# Nanobody variants against a peptidyl-prolyl cis-trans isomerase

The starting design is a 120-residue nanobody that meets a peptidyl-prolyl cis-trans isomerase with all three CDR loops.

Target sequence: MKKGQWQKALLALCTAGMILAAGCSQEKQGNQEKDKGEDSMNKATITMENGAKIHIQLDDEQAPITVENFVELVQDGFYDGLTFHRIEPGFVIQGGDPQGNGTGGPGHTIKGEFKANGVNNTISHERGVISMARAQDYDSAGSQFFITLDDAAFLDGQYAAFGTVDEESMEVVDAIVEQYLTGGKAPVMESIVMDD

Starting nanobody: EVQLLESGGGEVQPGGSLRLSCAASGFTVSLSLVSWYRQAPGKQREWVSVIVLDDYTFYAESVKGRFTISRDNAKNTLYLQMSSLRAEDTAVYYCAKLLFVRKKFRPEYWGQGTLVTVKP

Modelled complex:
């Protein structure tokens, strides 16, 4: 059976599915494609150089611009090989700087999605929240992000929190902090990938 | 070895200005929780200001709009620019390196302090 047999099978599926799926697919053309993209863009996994994994649930309803930027950078491989260059025990780990010293970014900035900047982001910086680092300018976030090690609610309304990390993954984060305190080297993120 | 050395204190008239400096060694100011505190005569030491992350700043209500915390990463130095000074700002000012423990800032290391006196 050649490629033409596949096309006939696709036409048969489209004909039978087209009565139901044409109503869904064609009418959902823009929405379905956008919804599928958003659904597939809700979770990411950081794999550390030692193989440990950190799972992130993204919140594109609370911080849509921030999540879109993060997903784009992830899919471009921007974060692969970058470090957690700032580790403040009990407070945060911060990474995603291609310069590895807090001065770098992806060559662009995004709007700060938090209440002080007129965006109703209601995510509280509880333990295991991922949020965007920035300079003094509210619209200066680029690629750098931090994960809270404990509740830091004083950041609420001032930083664009955009996701959460489950407690199992936070145990991995805690172990990274402990290892850094004994070894002193910035932990390396081998990759960040979107989950399927 | 962590050290914090404050300077820039002195005597000033009401409404005047001073800039305090805190030279740090043994840690990197730009990667740490660093703060100013003060202790007025006969009172408990109180928090004044903190700088966190990439230069996000918090202030005690009593100094908000009059004091500005900042740092110079090349000099590894923390600053407190004080303006519109009042008699109640008279205190020994301390810089501190903080830990964040159990949802609170806790001072880990202190400087020796620098005296600020605002004349009546």
């Amino acid at each position: 059976m050649k490629k033409g047999q596949w096309q006939k099978a696709l036409l048969a599926l489209c004909t039978a599915g087209m009565i139901l799926a044409a109503g869904c697919s064609q009418e959902k053309q823009g929405n379905q494609e956008k919804d599928k993209g958003e659904d597939s863009m809700n979770k990411a996994t950081i794999t550390m150089e030692n193989g440990a994994k950190i799972h992130i649930q993204l919140d594109d309803e609370q911080a849509p611009i921030t999540v879109e930027n993060f997903v784009e950078l992830v899919q471009d491989g921007f974060y692969d090989g970058l470090t957690f260059h700032r580790i403040e025990p009990g407070f945060v780990i911060q990474g995603g700087d291609p310069q590895g010293n807090g001065t770098g970014g992806p060559g662009h900035t995004i709007k700060g999605e938090f209440k002080a900047n007129g965006v109703n982001n209601t995510i509280s910086h509880e333990r295991g929240v991922i949020s965007m680092a920035r300079a003094q300018d509210y619209d200066s976030a680029g690629s750098q992000f931090f994960i809270t090690l404990d509740d830091a609610a004083f950041l609420d309304g001032q930083y664009a929190a955009f996701g959460t990390v489950d407690e199992e993954s936070m145990e991995v984060v805690d172990a990274i902090v402990e290892q850094y305190l004994t070894g002193g080297k910035a932990p390396v993120m081998e990759s960040i990938v979107m989950d399927d | 070895e962590v050290q914090l050395l404050e300077s820039g204190g002195g005597e000033v008239q009401p409404g005047g200005s001073l800039r305090l400096s805190c030279a740090a060694s043994g840690f990197t100011v730009s990667l740490s929780l660093v703060s100013w505190y003060r202790q007025a005569p006969g009172k408990q030491r109180e928090w004044v200001s903190v700088i966190v992350l990439d230069d996000y700043t918090f202030y005690a209500e009593s100094v908000k709009g009059r004091f500005t915390i900042s740092r110079d990463n090349a000099k590894n130095t923390l600053y407190l620019q004080m303006s519109s000074l009042r008699a109640e700002d008279t205190a020994v000012y301390y810089c501190a390196k903080l830990l964040f423990v159990r949802k609170k800032f806790r001072p880990e290391y202190w400087g020796q302090g620098t005296l600020v006196t605002v004349k009546p």

Numbering runs sequentially along each chain, with no antibody scheme applied. CDR1 lies against target R86. CDR2 tucks L53 among target F91, V92, F146, L155 and Y159, and pairs D54 with R86. Binder F58 and the CDR3 residues F100 and F105 gather around F154 on a target helix, while binder K103 reaches target D151.

All structures and effects here are computational: a prediction of the interface decides each outcome, and nothing is assayed. Each candidate is built on and compared with the parent, the best design so far.

## K103L

Binder K103 rests against target D151 and forms a salt bridge with it. With leucine there, the candidate scores far below the parent and cannot be placed reliably. Losing the charge pair is the likely cause, since leucine has nothing to offer a carboxylate.

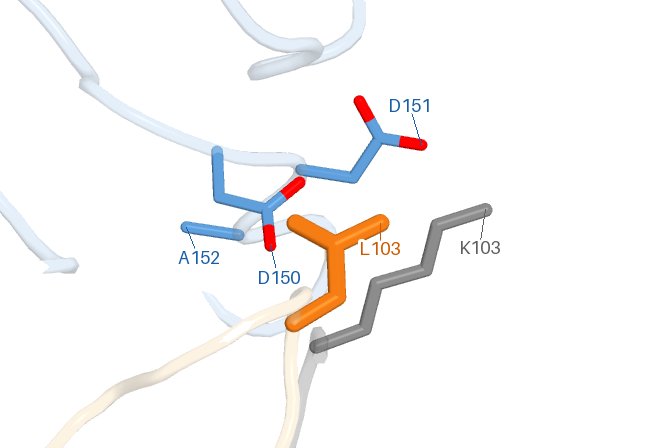
K103L laid onto the parent's pose near target D150, D151 and A152, with the old side chain gray, the new one orange and target residues blue. These views use one predicted model apiece and draw its polar contacts as dashes; a bond that most other predictions lack is treated as absent in the text.

## Y56L

Binder Y56 lies against target Q158 and Y159 and hydrogen-bonds to Q158. The modelled interaction gets stronger with leucine, and Y56L is carried forward. L56 touches both loop residues without the hydrogen bond, and the nanobody shifts. A smaller side chain may let CDR2 settle more comfortably.

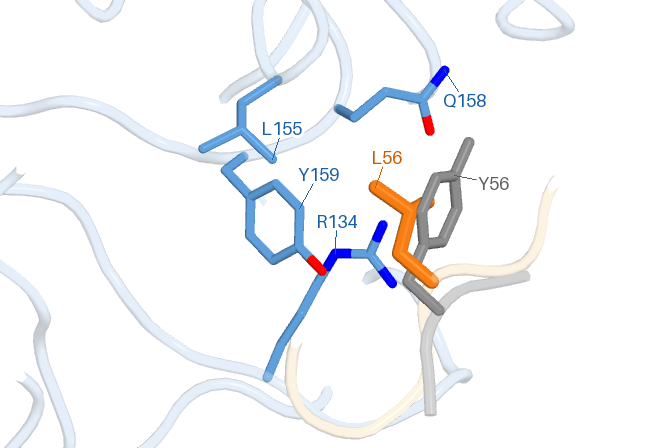
Y56L near target Q158 and Y159, with the old binder laid onto the new pose.

## L53W/L56K

Binder L53 sits in the target's hydrophobic pocket, its backbone hydrogen-bonded to R86, while L56 touches target Q158 and Y159. Together the mutations are predicted to destabilize the complex severely. No dependable pose emerges, so crowding by tryptophan and an awkwardly placed lysine charge are only possibilities.

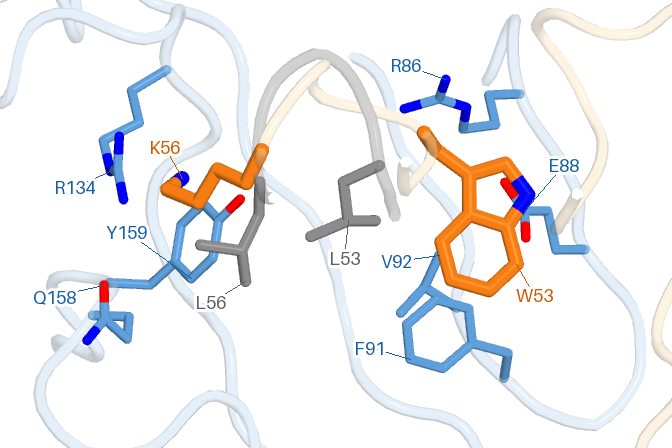
L53W/L56K laid onto the parent's pose, near target R86, F91, Q158 and Y159.

## S32D/D54G

Binder S32 grazes target E88, and D54 makes the salt bridge to target R86. This candidate scores far below the parent. In a shifted pose, D32 brings negative charge close to E88, G54 hardly reaches R86, and a backbone hydrogen bond to R86 passes from binder L53 to L31. Repulsion and the lost salt bridge could both contribute.

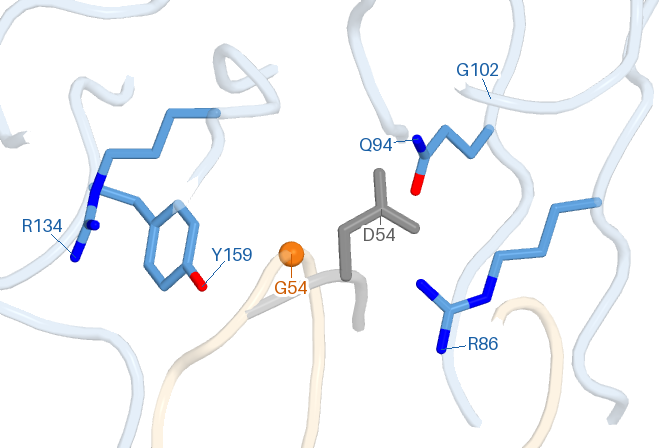
D54G with target R86, Q94 and Y159.

## S30T/F105L

The backbone of binder S30 hydrogen-bonds to target R86, and F105 leans on target F154. With both replaced, the modelled interaction gets weaker. The nanobody moves, leaving T30 just brushing R86 and L105 without a consistent partner. Leucine may be too short to stand in for the ring, though either mutation could be responsible.

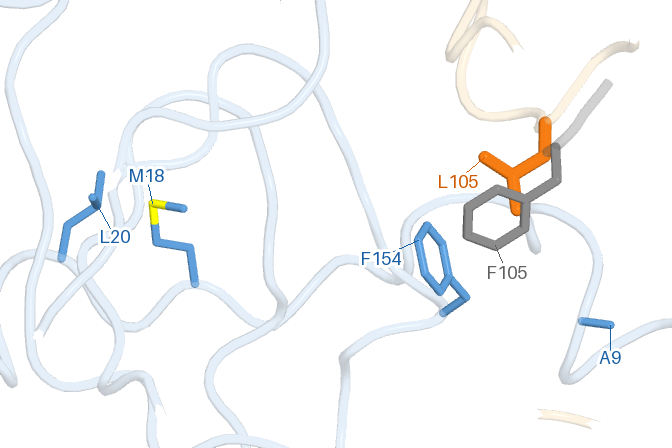
F105L with target M18, L20 and F154.

## L31I/D54R

Both binder residues engage target R86, L31 through packing and D54 through charge. The pair is predicted to destabilize the complex greatly, and the placement becomes uncertain. Putting an arginine beside another arginine is the obvious suspect, but its effect is not separated from that of L31I.

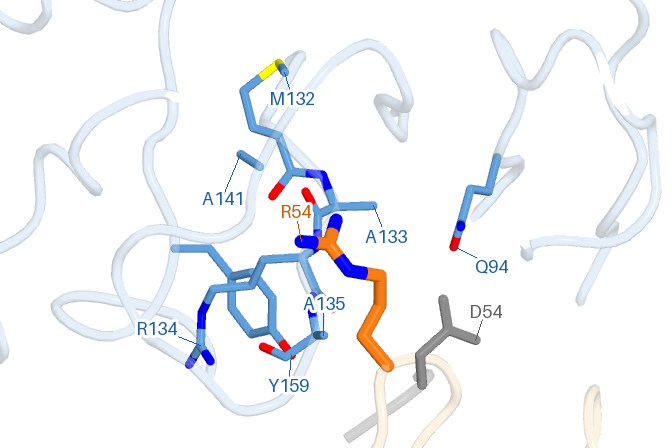
D54R laid onto the parent's pose, near target Q94, R134 and Y159.

## V52M/F58S

In this parent, binder V52 touches target F91 and F58 touches target F154. The modelled interaction becomes much weaker, with no trustworthy pose to inspect. Serine presumably leaves F154 poorly covered, and the longer methionine may fit badly beside F91.

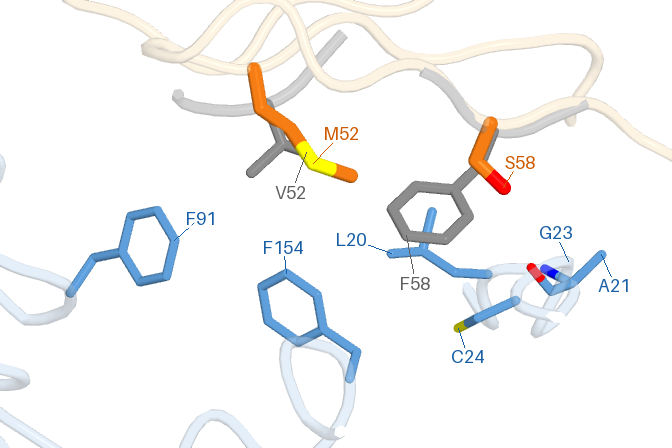
V52M/F58S laid onto the parent's pose, near target F91 and F154.

## D54Q/F105I

Binder D54 supplies the charge opposite target R86, and F105 the ring against target F154. The candidate scores far below the parent and has no well-defined position on the target. Glutamine cannot make the salt bridge and isoleucine lacks a flat aromatic face, so either loss might matter.

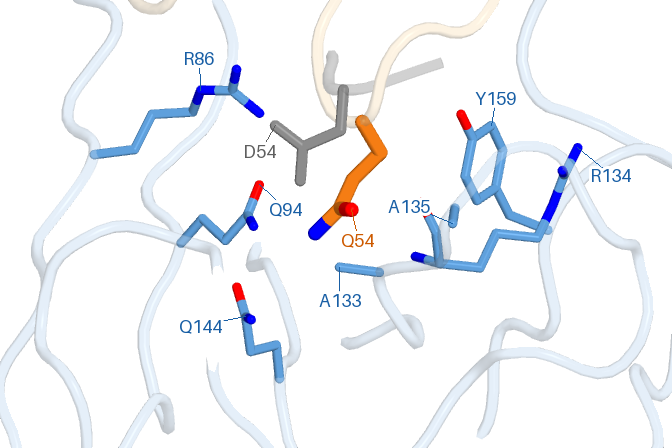
D54Q laid onto the parent's pose, near target R86, Q94 and R134.

## D55Y/F105I

Binder D55 contacts target Q136 and hydrogen-bonds to its backbone, while F105 sits against target F154. Here the modelled interaction gets much weaker. Y55 covers target A135 and Q136, but in the altered pose I105 meets target W6 and L10 instead of F154. Binder L33 loses F91 and F100 loses A152, although K103 gains D150. Disrupted hydrophobic packing plausibly outweighs the gains.

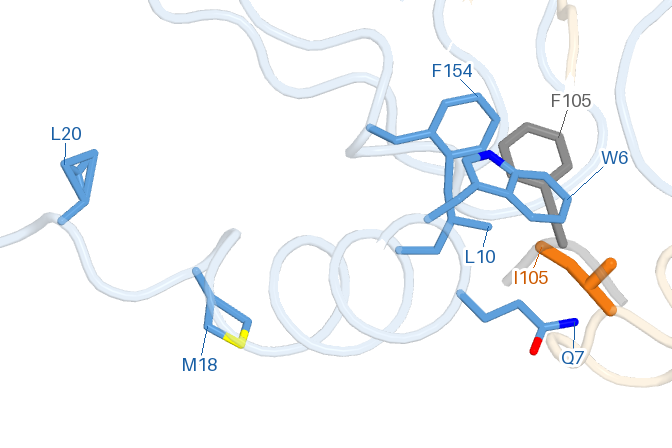
F105I with target W6, L10 and F154.

## L33I/D55W

Binder L33 lies against target F91, and D55 holds the backbone of target Q136. These mutations are predicted to stabilize the complex, and both join Y56L in the parent. I33 keeps F91, while W55 spreads over A135 and Q136.

As the pose adjusts, binder L53 loses its hydrogen bond to target R86, and framework R71 is no longer close to that like charge. The broad indole surface and reduced repulsion may both help, but neither mutation can be credited alone.

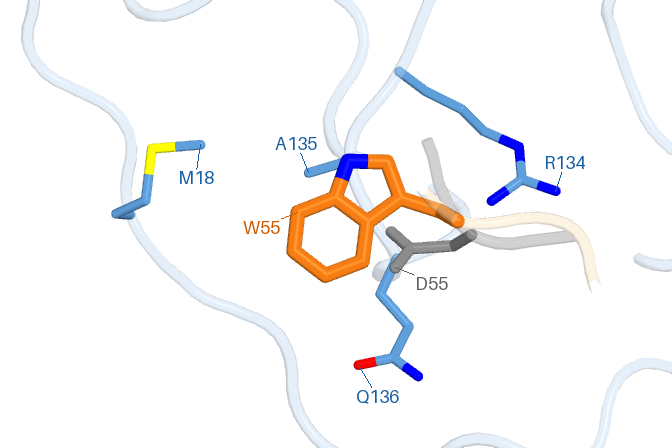
D55W near target A135 and Q136, with the old binder laid onto the new pose.

## F100Y/R102N

In CDR3, F100 nestles among target F91, D151, A152 and F154, while R102 only skims target D150. This candidate scores above the parent and replaces it. Y100 retains F91, A152 and F154 and hydrogen-bonds to the D151 backbone. N102 remains peripheral, and K103 gains contact with D150. The tyrosine hydroxyl is an appealing explanation, though removing the arginine may also contribute.

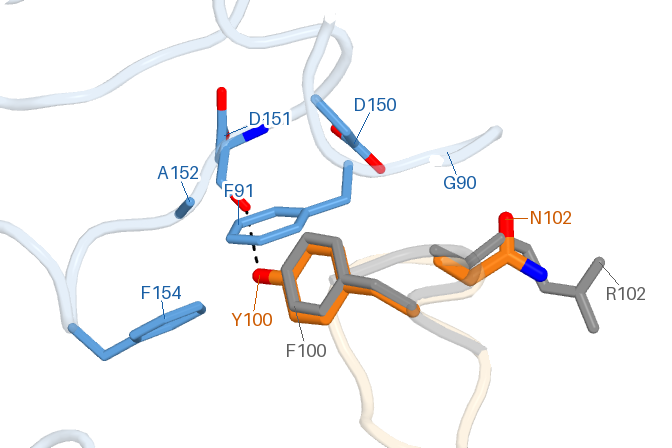
F100Y/R102N near target F91, D150, D151 and F154, with the old binder laid onto the new pose.

## L56Y

Binder L56, still against target Q158 and Y159, returns to tyrosine. The reversion weakens the modelled interaction. Y56 adds contact with target L155 and a hydrogen bond to the F154 backbone, but the nanobody shifts and its V52 loses F154. Leucine is preferred in both backgrounds, perhaps because the larger ring compromises neighbouring packing.

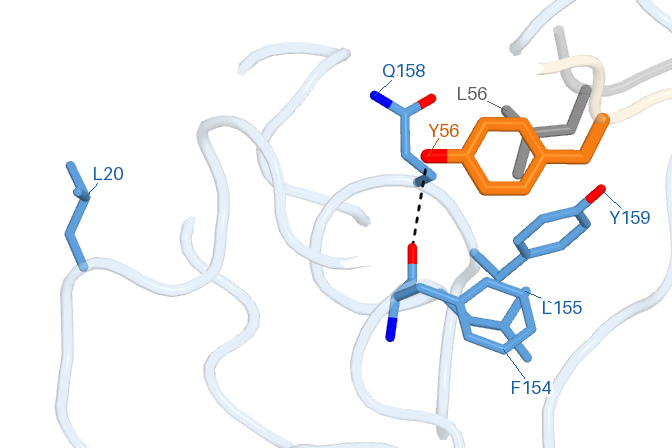
L56Y with target F154, L155, Q158 and Y159.

## F58L/F105L

Binder F58 and F105 both press on target F154. Changing them to leucine puts the candidate far below the parent. L58 scarcely reaches F154, L105 finds no lasting contact, and the displaced binder loses the hydrogen bond from S30 to target R86. Hydrophobicity alone seems insufficient here, and ring size and shape probably matter.

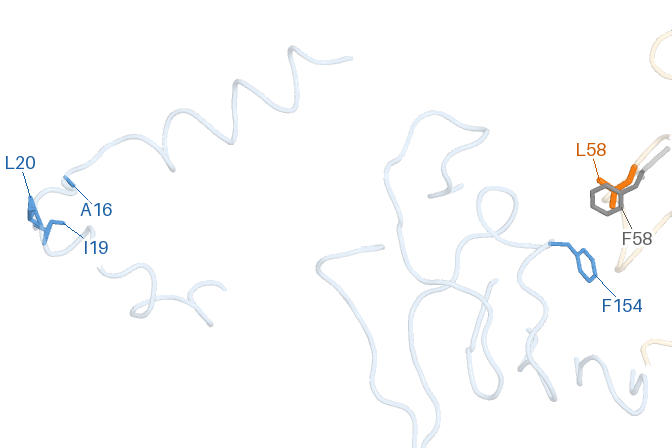
F58L with target I19, L20 and F154.

## L53W

Binder L53, enclosed by target F91, F146, L155 and Y159, now changes on its own. Tryptophan is predicted to destabilize the complex sharply. It keeps those neighbours and adds R86, yet the pose moves and binder S30 loses its hydrogen bond to R86. The pocket apparently accepts the extra bulk only at the expense of the overall fit.

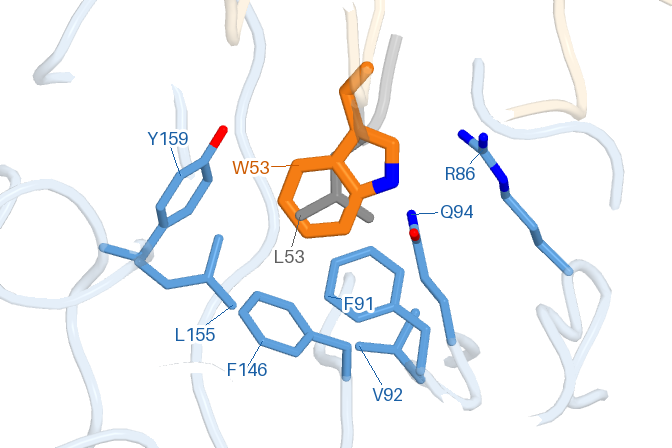
L53W with target R86, F91, F146, L155 and Y159.

## L53G/F58I

Binder L53 fills that same pocket, and F58 flanks target F154. The modelled interaction is far weaker after these mutations. I58 still meets F154, but G53 merely grazes R86. The binder rearranges: W55 leaves target Q136 for Q94, A133 and F146, and L56 loses Q158. Removing leucine from the pocket is the likeliest cause, although F58I may share the blame.

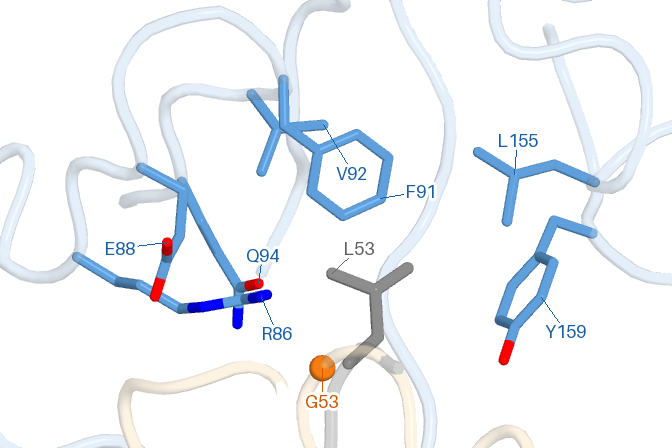
L53G with target R86, F91, L155 and Y159.

## L31N

Binder L31 runs alongside target R86. With asparagine, the candidate scores about level with the parent, which is retained. N31 makes the same contact, suggesting that this position does not require a hydrophobic side chain.

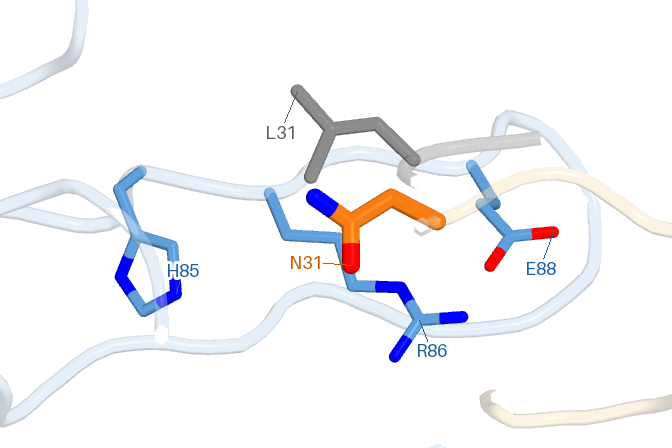
L31N with target H85, R86 and E88.

## The final design

The best design of the series carries L33I/D55W/Y56L/F100Y/R102N. It scores far above the start, and its interface is predicted with confidence.

Final nanobody: EVQLLESGGGEVQPGGSLRLSCAASGFTVSLSIVSWYRQAPGKQREWVSVIVLDWLTFYAESVKGRFTISRDNAKNTLYLQMSSLRAEDTAVYYCAKLLYVNKKFRPEYWGQGTLVTVKP

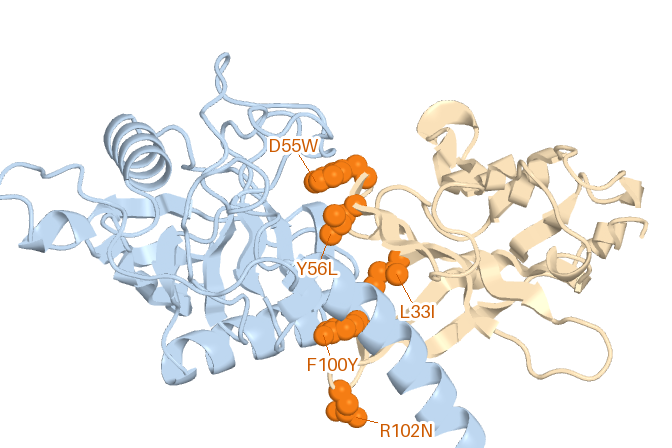
The whole final complex, with the target pale blue, the binder pale orange and side chains that differ from the start as orange spheres.

## What this target wants from a binder

The predictions favor a closely fitted hydrophobic centre. Binder position 53 suits leucine in the pocket lined by target F91, F146, L155 and Y159, and position 56 prefers leucine to tyrosine. Phenylalanines at binder 58 and 105 are favored around target F154, although each is only ever replaced alongside another mutation.

Around that centre, the predictions favor lysine at 103 opposite target D151. They also favor I33 with W55, and Y100 with N102, each supported only as a pair. Binder position 31 tolerates asparagine, while the S30 backbone hydrogen bond to target R86 looks worth preserving. Aspartate is the safer choice at 54: every paired mutation replacing it scores far lower, though its salt bridge is not among the final contacts.

The changes to avoid, on these predictions, are overfilling or emptying the pocket, shrinking the rings around target F154, removing the charge opposite D151, and placing like charges beside target R86 or E88.